# Side-chain changes in a minibinder against a WXG100 protein

The target was a WXG100 family type VII secretion target from Eubacteriales.

Target sequence: MAKSNSSGQVNHLDTINFNETILAFNGYIKRYEGIVSSVDQITGQVLARWDGVGHDAFEKDCKQVQLNLKDIAGIMYDLRDALTNAHSEYMKTDNSLSKSFES

Starting binder: DDDDDDEEEFEEAKERLRIALEDLGEGVEDMEDIVEDLDDDEIRPIVAIQVAIIEEMIEWLEPVLDKLFGD

Modelled complex:
Amino acid sequence: MAKSNSSGQVNHLDTINFNETILAFNGYIKRYEGIVSSVDQITGQVLARWDGVGHDAFEKDCKQVQLNLKDIAGIMYDLRDALTNAHSEYMKTDNSLSKSFES
Amino acid sequence: DDDDDDEEEFEEAKERLRIALEDLGEGVEDMEDIVEDLDDDEIRPIVAIQVAIIEEMIEWLEPVLDKLFGD
């Protein structure tokens, strides 16, 4: 498969490359979620040890970071769904041409 | 047949992600400032690790997103 055209790269993704792209993106999402989980655990350990002034302010900052991290995860899932949907539309056109329960 | 809606939704999701990553970067900078002011032998290194993990994640995530969804 030739990759000499950037516009053609998007339209020239075959099914194998498209699946590889989604698989890679799923892997990045899982890695991202693992990091978010680690951040949540670390935050809990800090807050359990923090007895001084500033505990509530730091907790608020950490909760906001956690909300931002979860929001990003949701957007990444939305982008993955959009990519999967675009691939499904491409495959649907091909299937409707070949067969729809006719011999 | 109204594929314009799909393209607009895709571009909006990319813009939302860009904004969310900027907001995350600002939150990490606030935490980094906290690390600089901390004089606690247990909490400072734990917060510094948290900041470093998030910063490294942003650095590897941005090129991936640009490759997959950028122009």
């Amino acid at each position: 498969m030739a990759k000499s055209n950037s516009s053609g790269q998007v339209n020239h993704l075959d099914t194998i490359n498209f699946n590889e792209t989604i698989l890679a993106f799923n892997g990045y999402i899982k890695r991202y979620e693992g990091i978010v989980s680690s951040v949540d655990q670390i935050t809990g350990q800090v807050l359990a040890r923090w007895d001084g002034v500033g505990h509530d302010a730091f907790e608020k900052d950490c909760k906001q970071v956690q909300l931002n991290l979860k929001d990003i995860a949701g957007i990444m899932y939305d982008l993955r769904d959009a990519l999967t949907n675009a691939h499904s539309e491409y495959m649907k056109t091909d299937n409707s041409l070949s067969k729809s329960f006719e011999s | 047949d109204d594929d314009d809606d799909d393209e607009e939704e895709f571009e909006e999701a990319k813009e939302r992600l860009r904004i969310a990553l900027e907001d995350l970067g600002e939150g990490v900078e606030d935490m980094e400032d906290i690390v600089e002011d901390l004089d606690d032998d247990e909490i400072r290194p734990i917060v510094a690790i948290q900041v470093a993990i998030i910063e490294e994640m942003i650095e590897w995530l941005e090129p991936v997103l640009d490759k997959l969804f950028g122009d």

All structures and effects on binding were computed, not measured.

## 1. Alanine 13 to phenylalanine

The alanine 13 to phenylalanine mutant was predicted to bind about as avidly as the starting binder, which remained the current lead. Neither could be placed reliably on the target, so no contacts could explain the result.

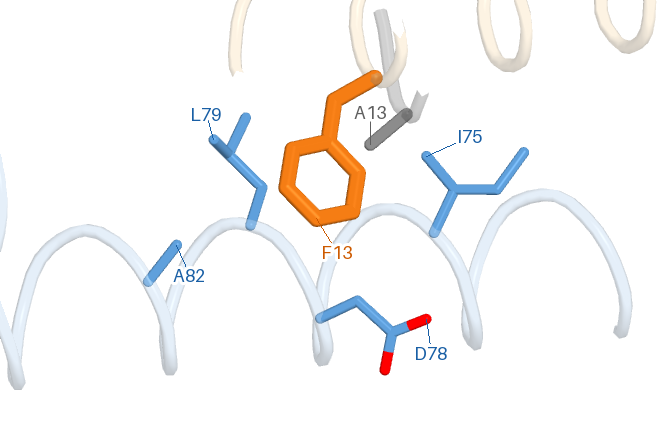
Binder alanine 13 to phenylalanine beside target Ile75, Asp78, Leu79 and Ala82, with the old side chain gray, the new one orange and target residues blue. Only one of the repeated predictions is pictured each time, with dashes for its possible hydrogen bonds; some don't hold up in repeat predictions, and the text doesn't count them.

## 2. Leucine 24 to glutamine

Set against the current lead, the leucine 24 to glutamine mutant showed inferior predicted binding. The pose remained uncertain, though a polar amide may have weakened a hydrophobic face of the first helix.

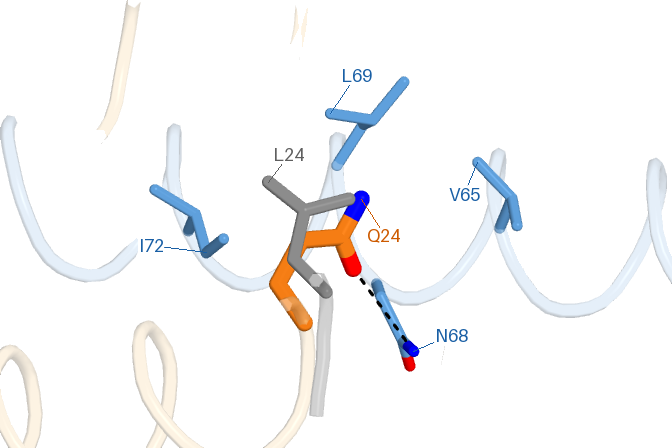
Leucine 24 to glutamine, with target Val65, Asn68, Leu69 and Ile72.

## 3. Alanine 13 to leucine

Changing alanine 13 to leucine tightened the binder's predicted hold, and this mutant became the current lead. A well-defined pose emerged, with Leu13 against target Asp78 and Leu79. Leucine probably supplied nonpolar reach that alanine lacked, in a shape better suited than phenylalanine's flat ring.

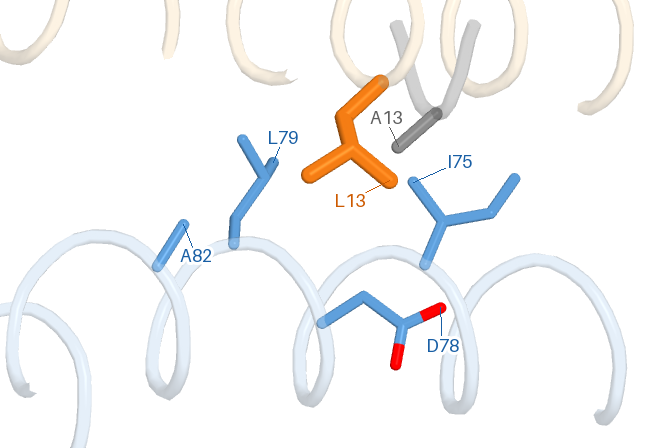
Alanine 13 to leucine, with target Ile75, Asp78, Leu79 and Ala82.

## 4. Valine 47 to alanine

The binder bearing valine 47 to alanine was predicted to engage the target far more tightly and became the current lead. In the second helix, Val47 had touched target Val46 and Phe58; alanine kept only Val46. Binder Gln50 moved from target Val39 to Thr43 and Phe58, and binder Leu24 reached target Val65. Removing bulk apparently let neighboring side chains settle more favorably.

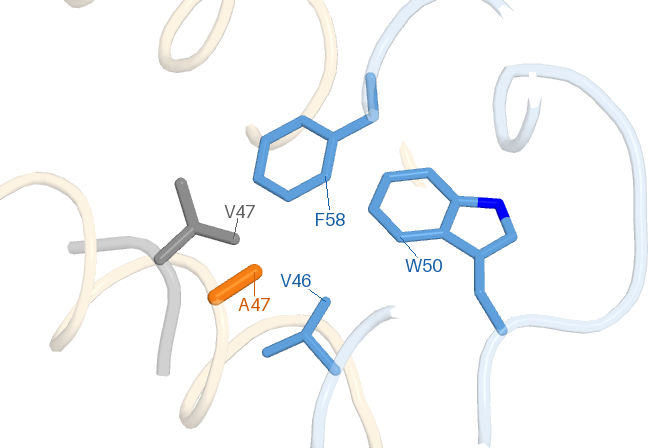
Valine 47 to alanine, with target Val46, Trp50 and Phe58.

## 5. Leucine 13 to isoleucine

The leucine 13 to isoleucine mutant was expected to bind much as the current lead did, so leucine stayed. Both isomers rested on target Asp78 and Leu79, suggesting that this site tolerated either branching pattern.

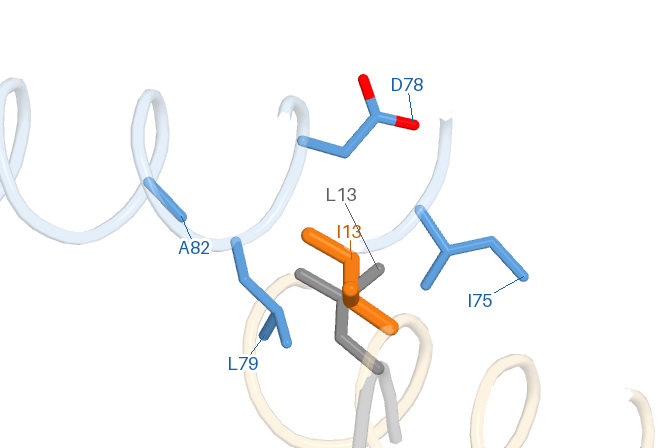
Leucine 13 to isoleucine, with target Ile75, Asp78, Leu79 and Ala82.

## 6. Leucine 38 to isoleucine

For the leucine 38 to isoleucine mutant, computed binding was inferior to that of the current lead. Both versions of this loop residue met target Trp50, but binder Gln50 slipped from target Phe58 back to Val39. Branching nearer the backbone may have disturbed the fit at this end of the interface.

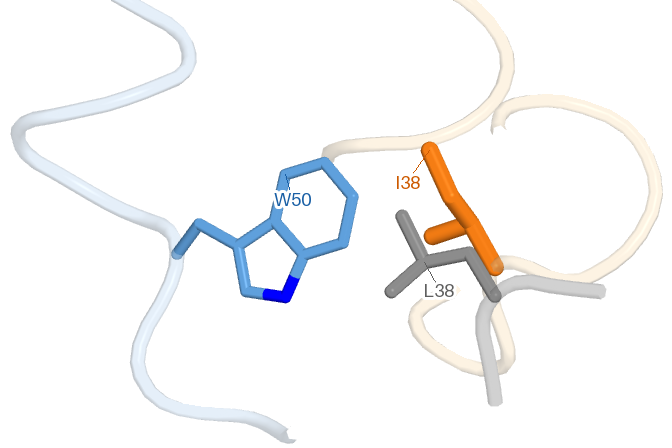
Leucine 38 to isoleucine, with target Trp50.

## 7. Isoleucine 46 to methionine and aspartate 71 to leucine

Changing isoleucine 46 to methionine and aspartate 71 to leucine left the predicted hold much tighter, and both changes entered the current lead. The longer, flexible Met46 kept isoleucine's contacts with target Val46 and Arg49 and added Gln45. Terminal residue 71 had no lasting target contact in either form.

Binder Phe10 gained target Leu79 and binder Ala47 gained Phe58, while binder Leu24, Met57 and Leu68 lost target Val65, Leu69 and Thr21, respectively. Methionine's reach was a plausible contributor, but neither change was tested alone.

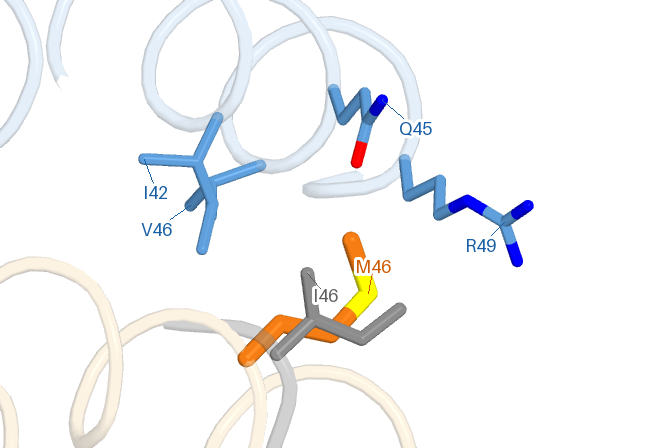
Isoleucine 46 to methionine, with target Ile42, Gln45, Val46 and Arg49.

## 8. Isoleucine 34 to glutamine and valine 64 to alanine

The binder bearing isoleucine 34 to glutamine and valine 64 to alanine was predicted to engage about as tightly as the current lead, which was retained. Gln34 kept target Phe58 and exchanged packing against Trp50 and Ala57 for a hydrogen bond to Asp61. Ala64, like valine, touched target Tyr28. Binder Leu65 and Leu68 gained target Phe25 and Ala24, while binder Phe69 lost Leu79. Gains and losses may have balanced.

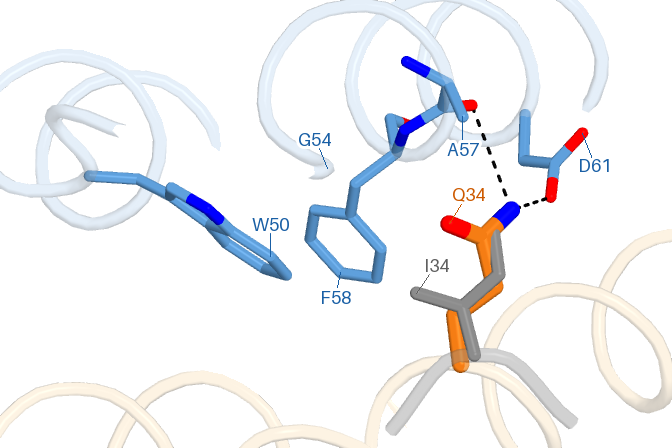
Isoleucine 34 to glutamine, with target Trp50, Ala57, Phe58 and Asp61.

## 9. Leucine 65 to glutamate

The leucine 65 to glutamate mutant was predicted to bind far less avidly than the current lead. Leucine had only grazed target Phe25 and Met76, and glutamate made no stable contact. Despite gains elsewhere, binder Leu17 lost target Ile72 and Met76, and binder Phe69 lost Phe25. A charge in these nonpolar surroundings probably disrupted the packing, perhaps also between the binder's own helices.

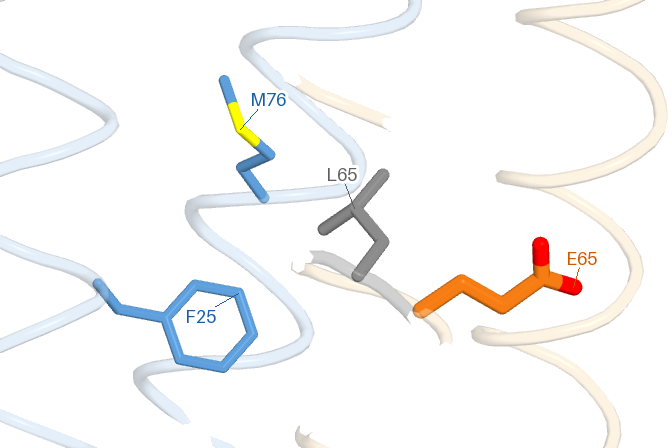
Leucine 65 to glutamate, with target Phe25 and Met76.

## 10. Aspartate 1 to lysine

The aspartate 1 to lysine mutant was essentially indistinguishable from the current lead in computed binding and was not kept. Neither residue engaged the target, which probably explained why reversing this terminal charge mattered so little.

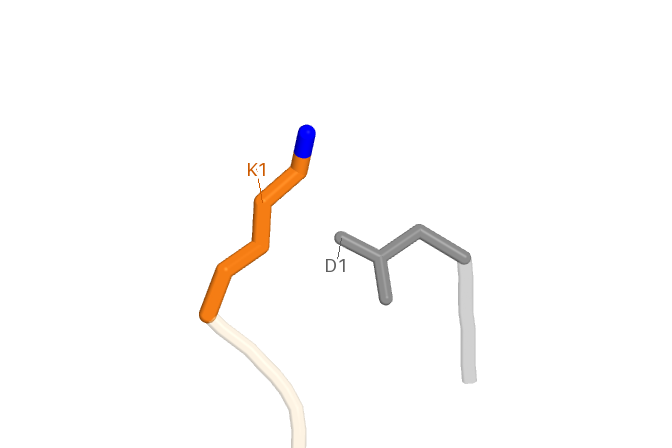
Aspartate 1 to lysine, with the old binder laid onto the new pose and no target residue close enough to draw.

## 11. Glutamate 11 to arginine and tryptophan 60 to leucine

Changing glutamate 11 to arginine and tryptophan 60 to leucine left the predicted hold much looser than the current lead's. Residue 11 made no persistent target contact either way. The broad Trp60 ring had covered target Tyr28, Arg31, Tyr32 and Ile35, whereas leucine reached only Tyr28 and Arg31. Amid other shifts, binder Asp23 lost a backbone hydrogen bond with target Asn68, and binder Phe69 left Phe25. The missing ring was the likelier cause, although the changes were not separated.

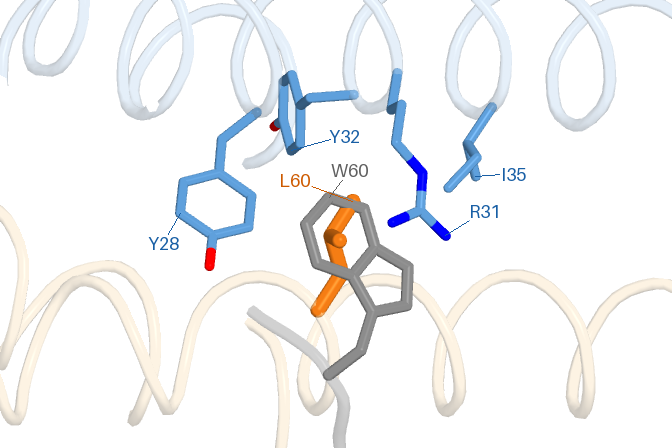
Tryptophan 60 to leucine, with target Tyr28, Arg31, Tyr32 and Ile35.

## 12. Alanine 47 to lysine

The binder bearing alanine 47 to lysine was predicted to engage far less tightly than the current lead. Alanine had sat against target Phe58; with lysine, no reliable pose remained. Together with the valine result, this suggested a cramped, nonpolar site unsuited to a long, charged side chain.

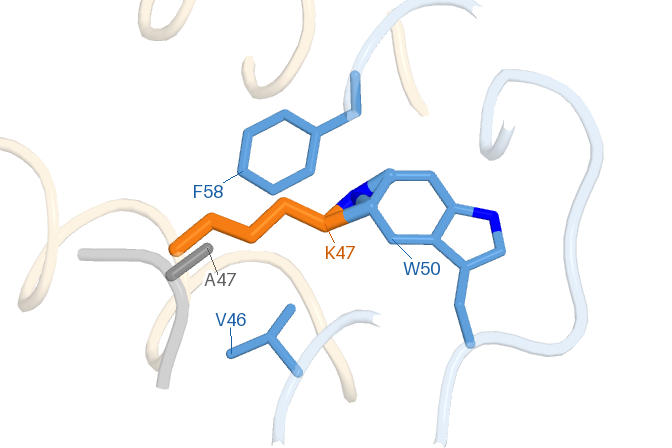
Alanine 47 to lysine, with target Val46, Trp50 and Phe58.

## 13. Isoleucine 43 to methionine

The isoleucine 43 to methionine mutant was expected to bind less avidly than the current lead. At the start of the second helix, methionine kept isoleucine's contacts with target Arg49 and Trp50 and added Val46. These contacts did not explain the decline, though ordering a more flexible side chain may have carried a cost.

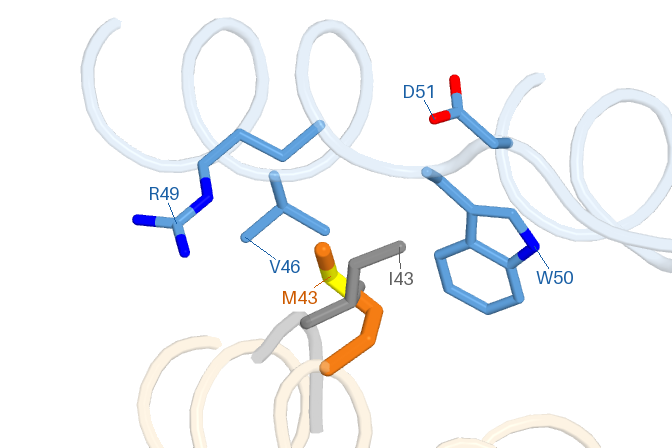
Isoleucine 43 to methionine, with target Val46, Arg49, Trp50 and Asp51.

## 14. Leucine 21 to phenylalanine

Compared with the current lead, the leucine 21 to phenylalanine mutant showed similar predicted binding, and leucine stayed. Both residues touched target Ile72. Binder Leu65 gained target Phe25 while binder Leu17 lost Met76, so the ring seemed to redistribute packing without improving it.

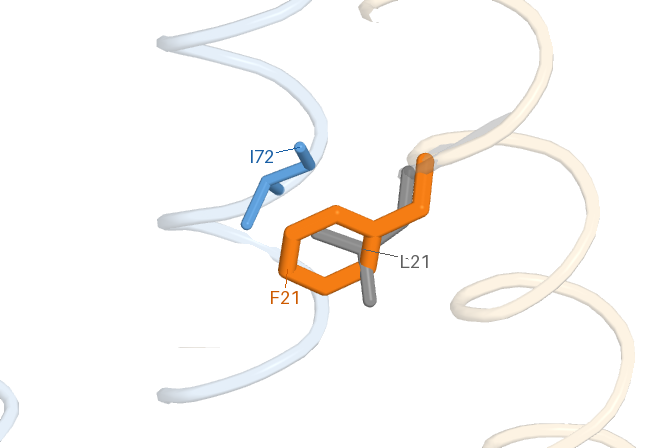
Leucine 21 to phenylalanine, with target Ile72.

## 15. Glutamate 42 to valine

Changing glutamate 42 to valine left the predicted hold about as it was, and the current lead stood. The loop glutamate had formed a salt bridge with target Arg49, and valine offered no replacement contact. The ion pair was apparently dispensable, as is common where water competes for the charges.

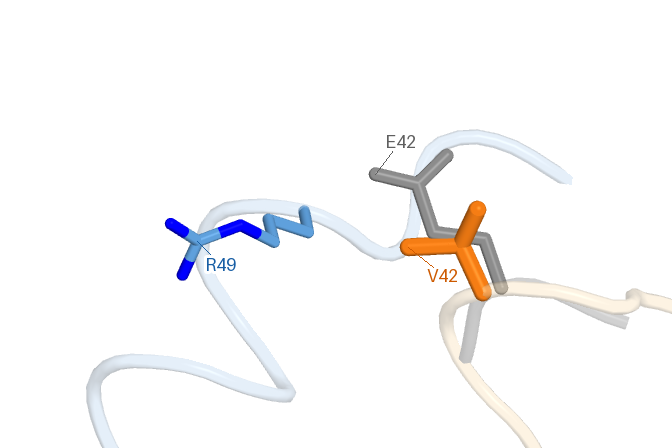
Glutamate 42 to valine, with target Arg49.

## 16. Alanine 20 to tryptophan

The binder bearing alanine 20 to tryptophan was predicted to engage far less tightly than the current lead. Alanine had touched target Ile72, and tryptophan added Asp71 and Ile75. Binder Leu24 gained target Val65, but binder Leu17 lost Met76 and binder Asp23 lost its backbone hydrogen bond with Asn68. The bulky ring probably wedged the first helix out of position.

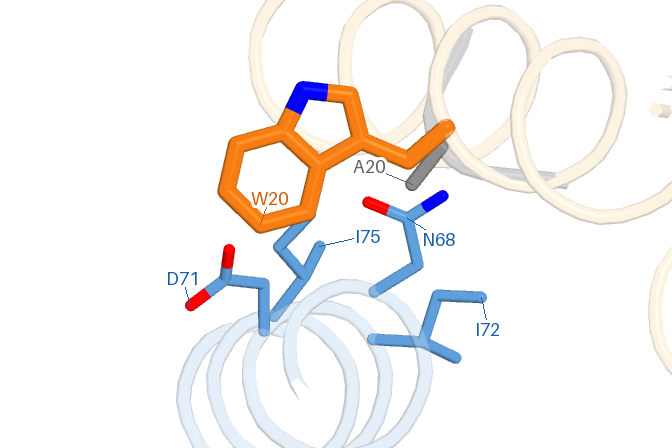
Alanine 20 to tryptophan, with target Asp71, Ile72, Ile75 and Asn68.

## What the predictions favored

The best design was mutant 7, which carried Leu13, Met46, Ala47 and Leu71. It had a well-defined modelled interface and was predicted to bind far better than the starting binder.

Final binder: DDDDDDEEEFEELKERLRIALEDLGEGVEDMEDIVEDLDDDEIRPMAAIQVAIIEEMIEWLEPVLDKLFGL

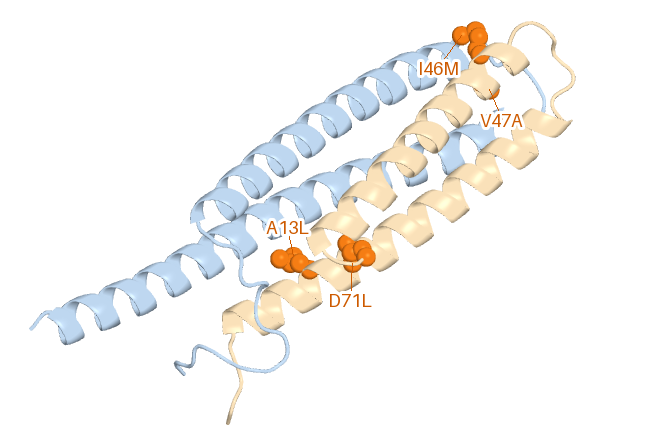
The final complex, with the target pale blue, the binder pale orange and side chains differing from the start as orange spheres.

The predictions favored a largely hydrophobic face spread over both binder helices. On the first, Phe10, a leucine or isoleucine at 13, Leu17 and Leu24 covered the target stretch from Asn68 to Leu83. Around the turn, binder Met31, Ile34, Leu38 and Ile43 gathered on target Trp50 and Phe58, with Met46 against Val46 and Gln50 hydrogen-bonded to Thr43. Further along, Trp60 spanned target Tyr28 to Ile35, and Leu68 and Phe69 met Phe25.

The favored side chains were small at binder positions 20 and 47, leucine at 38, isoleucine at 43, nonpolar at 24 and 65, and probably a large aromatic at 60. Charges at 1 and 42 mattered little. The predictions argued against bulk at 20 or 47, charge at 47 or 65, and added contacts that displaced neighboring ones.